A tryptophan on a loop, close in sequence to a pair of aspartates, was the landmark of this site on a glutaredoxin domain-containing protein from Methanomicrobiales. All structures and outcomes here came from computational prediction, so real binding may differ.

Target sequence: MAEVILYSQEKHPQCEVLKGALREQGVPYQEINIRTPEAVSELKRHGCLALEPPVIGVRMQDRFANVLTNDDLFWDGNLIREAVRDLVTGIR

Starting minibinder, 85 residues: GLSPEEAYRALEVALKFHQNRLLAMRAFRREHGKKGEERLLAMADDAVEQIVEYLLEAGVSPELVEELEDEIEERIEEIVEEVLA

The binder's first helix ran from the target's H46 and G47, past L68 and D72, to that tryptophan, W75. Its second helix reached the target's D71 at one end and K44 and L49 at the other. Each mutant was made from and compared with the best design so far, called the parent.

The binder was modified through F17H, and its predicted affinity rose. On helix 1, histidine lay against the target's G47, C48 and V67, just as phenylalanine had. A smaller, more polar ring may have suited the loop backbone there, though the contacts alone did not explain the gain. This mutant became the parent.

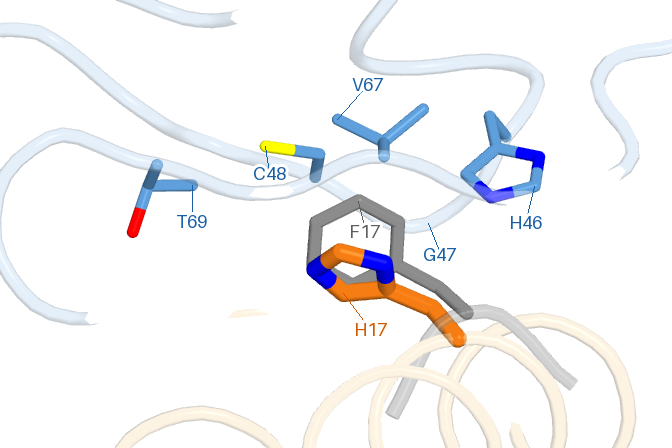
F17H beside target H46, G47, C48 and V67, with the old side chain gray, the new one orange and the target's residues blue. In every panel, a dashed line is a polar contact in that particular model; the text counts only contacts that most of the models share.

The V13Y/H17I/F28W mutant fell far short of the parent in predicted binding. These helix 1 positions had covered the target's H46, the G47 region and the W75/I80 pair, respectively, and the mutant could not be placed reliably. Larger rings may have crowded both ends, but the loss of H17 could also have mattered.

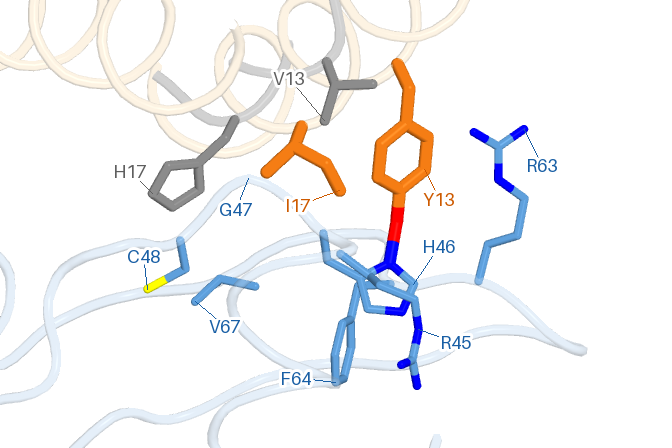
H17I and V13Y with target H46, G47, C48 and V67.

The E53Y substitution was essentially neutral for predicted affinity. The helix 2 glutamate had rested on the target's L49, whereas tyrosine only grazed it, and binder E57 lost its salt bridge to target K44. The ring apparently found little to pack against, and E53 stayed.

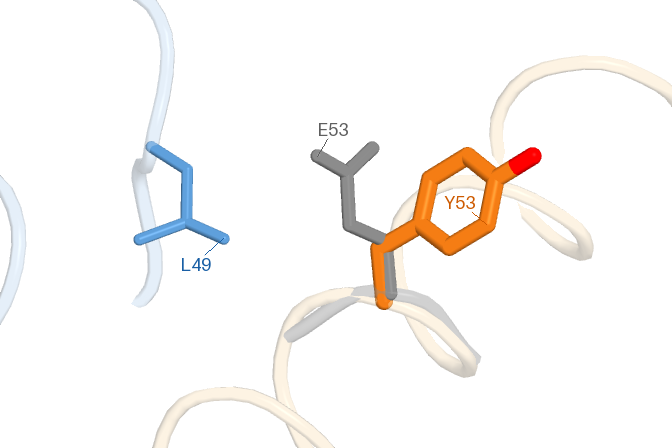
E53Y next to target L49.

With E73R, predicted affinity held steady. This helix 3 position made no lasting target contact with either charge, which probably explained the indifference, although binder E53 slipped off target L49. The substitution was not kept.

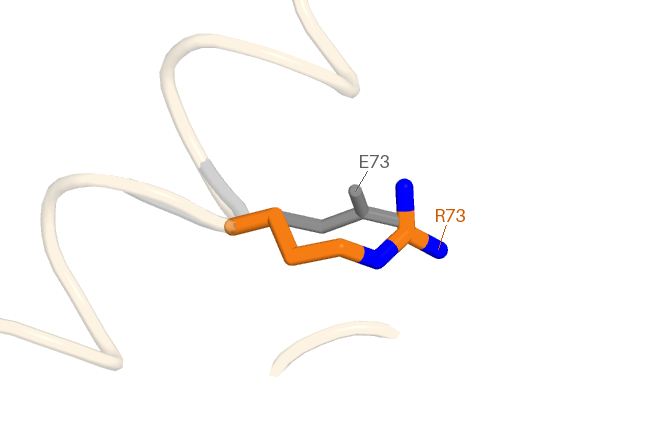
E73R, with no target residue near enough to draw.

The A27M/H32M mutant's computed binding was far below the parent's. On helix 1, A27 had sat against the target's E82 and H32 had hydrogen-bonded to it. With both methionines, no dependable binding arrangement emerged. Added bulk at 27 or the loss of a polar partner at 32 could have been responsible.

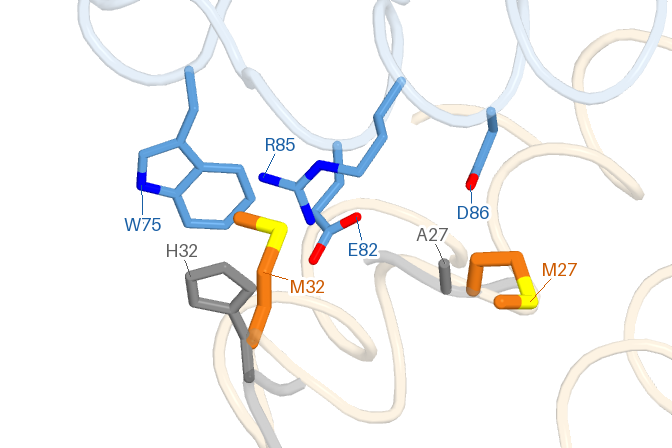
A27M and H32M among target W75, E82, R85 and D86.

Together, H17Q and E57P sharply reduced predicted affinity. They removed the ring lying on target G47, C48 and V67, and the glutamate that paired with target K44 and touched L49. The binder's placement became uncertain. Proline lacks a backbone NH and may have disrupted helix 2, but its effect could not be separated from the glutamine's.

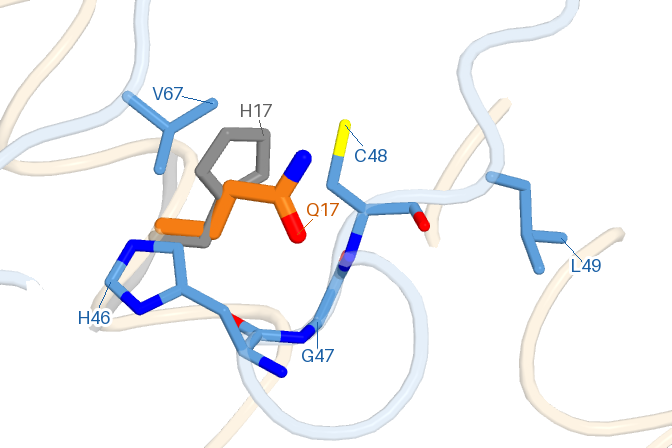
H17Q, laid onto the earlier design's pose, near target H46, G47, C48 and V67.

When V13S, H17W and E31R were introduced, expected affinity fell steeply. The old residues had touched target H46, the G47 region and E82, respectively, and no trustworthy complex was found for the new ones. Although binder E31 had sat near a like charge, it had also formed a salt bridge with target R85, which arginine could not preserve. An oversized ring at 17 was another plausible cause.

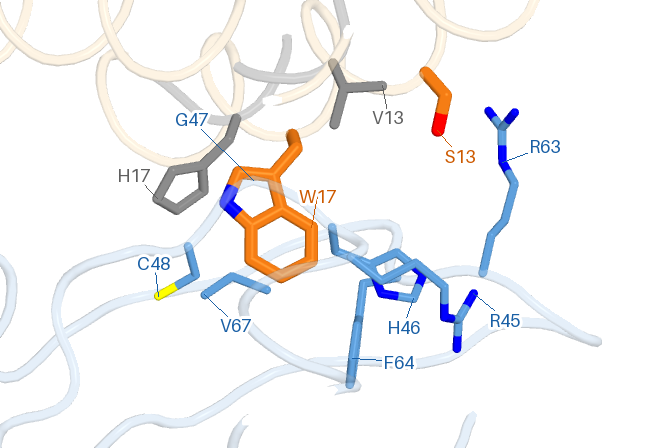
H17W and V13S with target H46, G47, C48 and V67.

The F28L/A58V mutant outperformed the parent in predicted binding. Leucine kept phenylalanine's contacts with target W75 and I80, so that patch evidently did not require an aromatic partner. On helix 2, valine reached target K44, where alanine had made no consistent contact. Binder N20 gained a backbone hydrogen bond to target N66, and binder R21 and M25 settled on target L68, while binder E53 left target L49. Either substitution may have improved the fit, and both were carried forward.

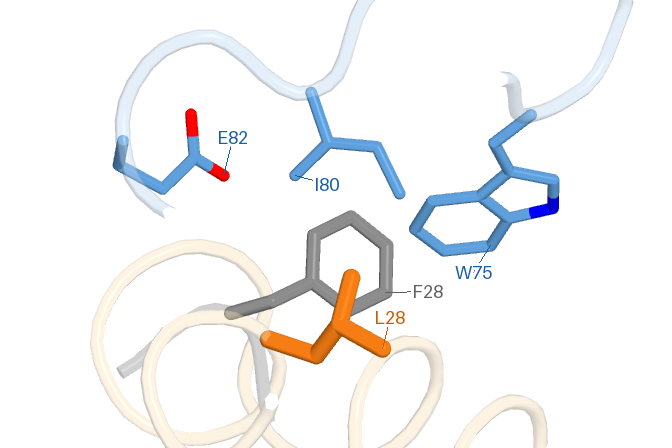
F28L against target W75, I80 and E82.

The V13M and A27W substitutions greatly reduced modelled affinity. Methionine touched target H46 as valine had, and tryptophan extended alanine's contact with target E82 to I80 and A83. However, the newly gained N20 and R21 contacts disappeared, as did binder M25's contact with target I80. The large ring may have propped helix 1 away from the surface, gaining local contacts at its neighbours' expense.

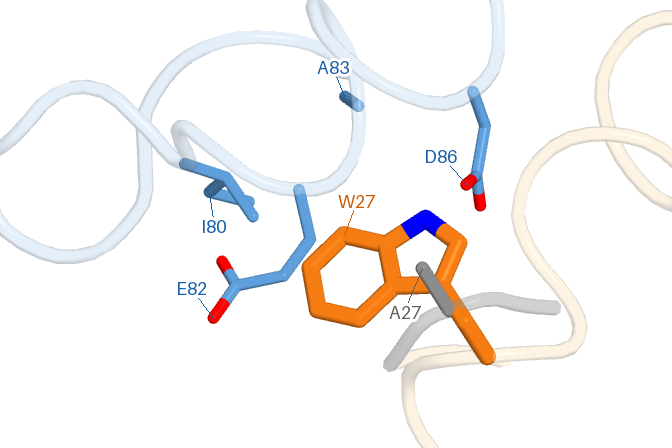
A27W among target I80, E82, A83 and D86.

The binder was altered through V13T and V58E, and its predicted affinity hardly moved. Threonine, similar in shape to valine, stayed on target H46, while glutamate only brushed the target K44 that V58 had leaned on. Placing opposite charges close together did not produce a salt bridge, and the parent was retained.

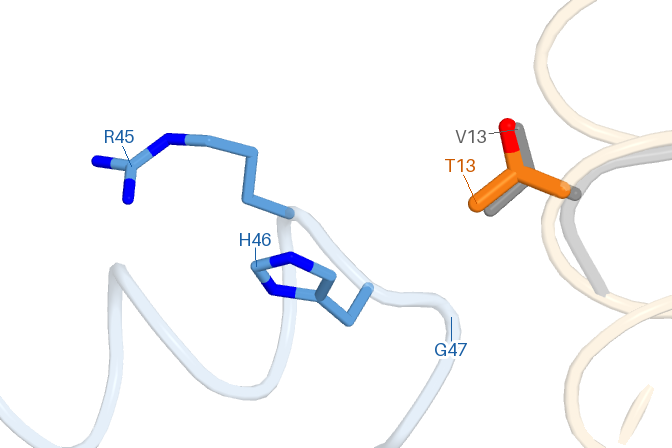
V13T beside target R45, H46 and G47.

The A27K/Y54S mutant underperformed the parent by a wide margin in computed binding. On helix 2, Y54 had covered target K44, G47 and L49 and hydrogen-bonded to the K44 backbone, a job for which serine was probably too short. Lysine also added bulk where alanine had met target E82. With no credible placement for the mutant, neither could be singled out.

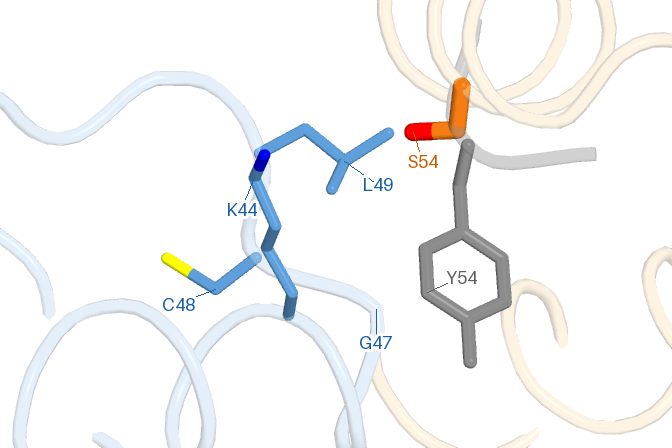
Y54S with target K44, G47, C48 and L49.

The Q19R and M43K substitutions enhanced predicted affinity. Position 19 on helix 1 had no stable target contact before or after. On helix 2, methionine had merely rested against target D72, whereas lysine formed salt bridges with D71 and D72 and hydrogen-bonded to the D71 backbone. That charge match was the likelier source of the gain, though it was not tested alone. Helix 1 contacts shifted too, with binder R30 pairing with target E82 and binder R21 and M25 losing some packing. Both substitutions entered the parent.

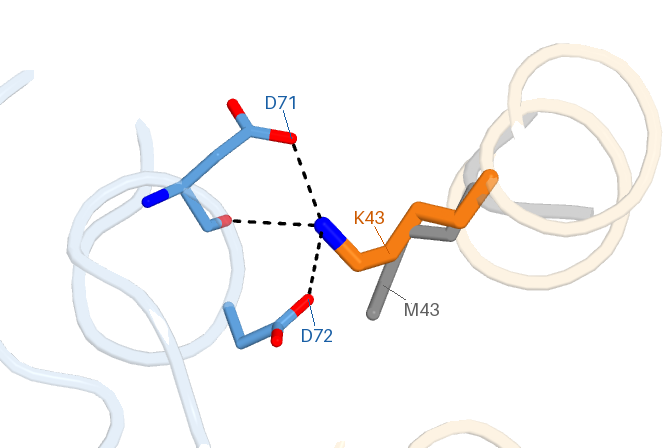
M43K beside target D71 and D72.

With K35E, expected affinity stayed level. The helix 2 glutamate lay against target W75, which lysine had only skimmed, but binder L28 lost its own contact with that ring. One contact seemed to have been traded for another, and K35 remained.

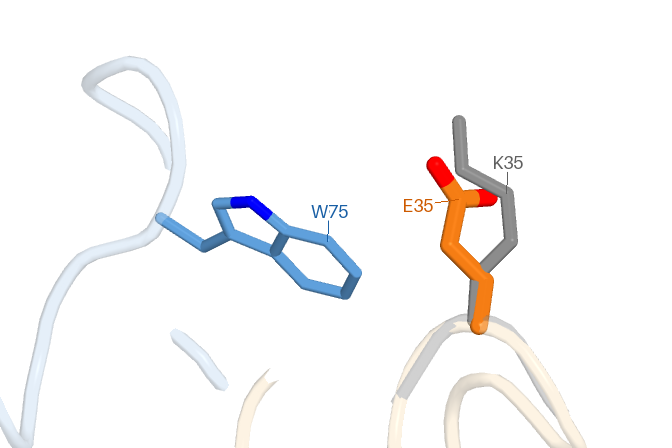
K35E next to target W75.

The A24I/A27G/E31D mutant surpassed the parent in predicted binding. In helix 1, A24 had scarcely reached target N66 and L68, while isoleucine engaged both, plus D86 and L87, plausibly filling a partly hydrophobic gap. Glycine gave up alanine's contacts with target E82 and A83 and just brushed D86. Aspartate stayed beside target E82 but lost glutamate's backbone hydrogen bonds and its contact with I80. Elsewhere, binder R39 gained a hydrogen bond to the target's F74 backbone, while binder N20 and R30 lost their links to N66 and E82. All three substitutions were kept, with their individual shares unresolved.

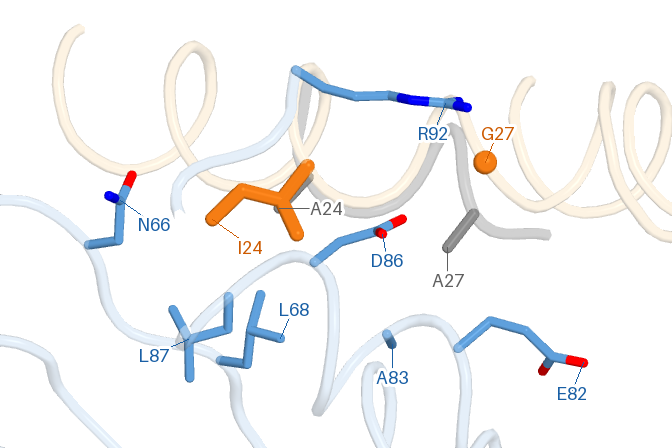
A24I and A27G among target N66, L68, E82, A83, D86 and L87.

The R21K and R30M substitutions strongly reduced computed affinity. On helix 1, lysine preserved arginine's salt bridge to target D72 and also touched L68. R30 had by then been paired with target D86, despite the nearby R85, and methionine made no lasting contact in its place. Losing that salt bridge was the most visible explanation, though lysine may also have been an imperfect replacement at 21. Neither was kept.

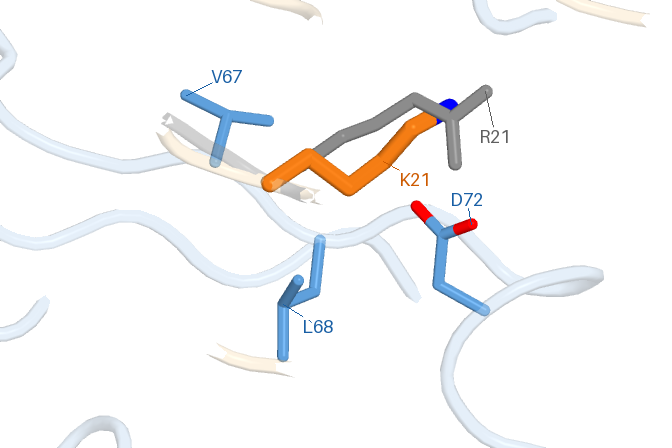
R21K with target V67, L68 and D72.

The binder was changed through I24A and K43M, and its predicted affinity fell. Alanine lost target D86 and L87 and barely reached N66 and L68, while methionine gave up the salt bridges to D71 and D72. Binder R39 also lost its salt bridge to target D71. This double reversion supported the value of I24 and K43 as a pair without separating them, and the parent stood.

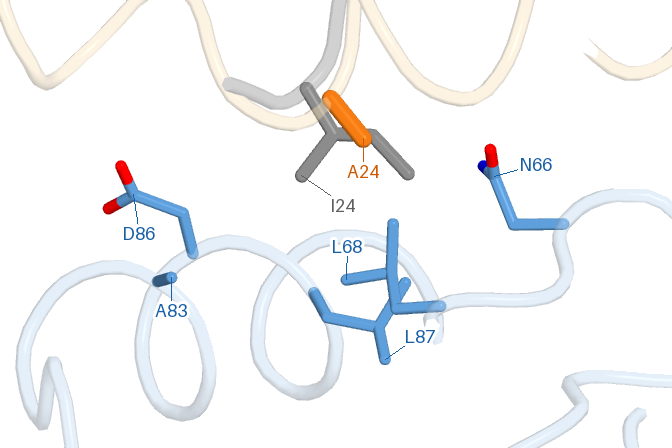
I24A among target N66, L68, A83, D86 and L87.

The best design overall carried F17H, Q19R, A24I, A27G, F28L, E31D, M43K and A58V. It was predicted to bind far better than the starting design, with a confidently modelled interface.

Final sequence: GLSPEEAYRALEVALKHHRNRLLIMRGLRRDHGKKGEERLLAKADDAVEQIVEYLLEVGVSPELVEELEDEIEERIEEIVEEVLA

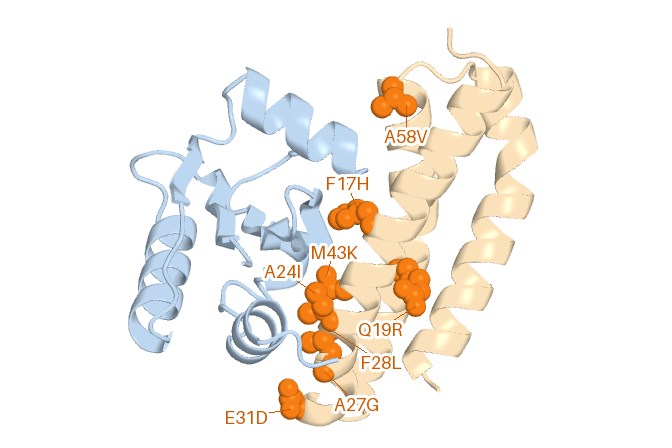
The whole final complex, with the target pale blue, the binder pale orange and side chains that differ from the start as orange spheres.

For this target, the predictions favored a binder with aliphatic packing along helix 1: I24 and M25 around the target's L68, and L28 on its W75 and I80. They favored positive side chains facing the target's acids, with binder R21, R39 and K43 around D71 and D72, and R30 at D86. Near the target's G47 loop, the preferred set was a histidine at binder position 17, a compact valine or threonine at 13, and a tyrosine at 54, with E57 pairing with target K44.

The cautions were less certain, since they came from combined substitutions. Every mutant with a large side chain at binder position 27 fared far worse in prediction, so alanine or glycine looked safest there. The predictions also argued against isoleucine, glutamine or tryptophan at 17, proline in helix 2, shrinking I24 or Y54, and removing the positive charge at 30 or 43.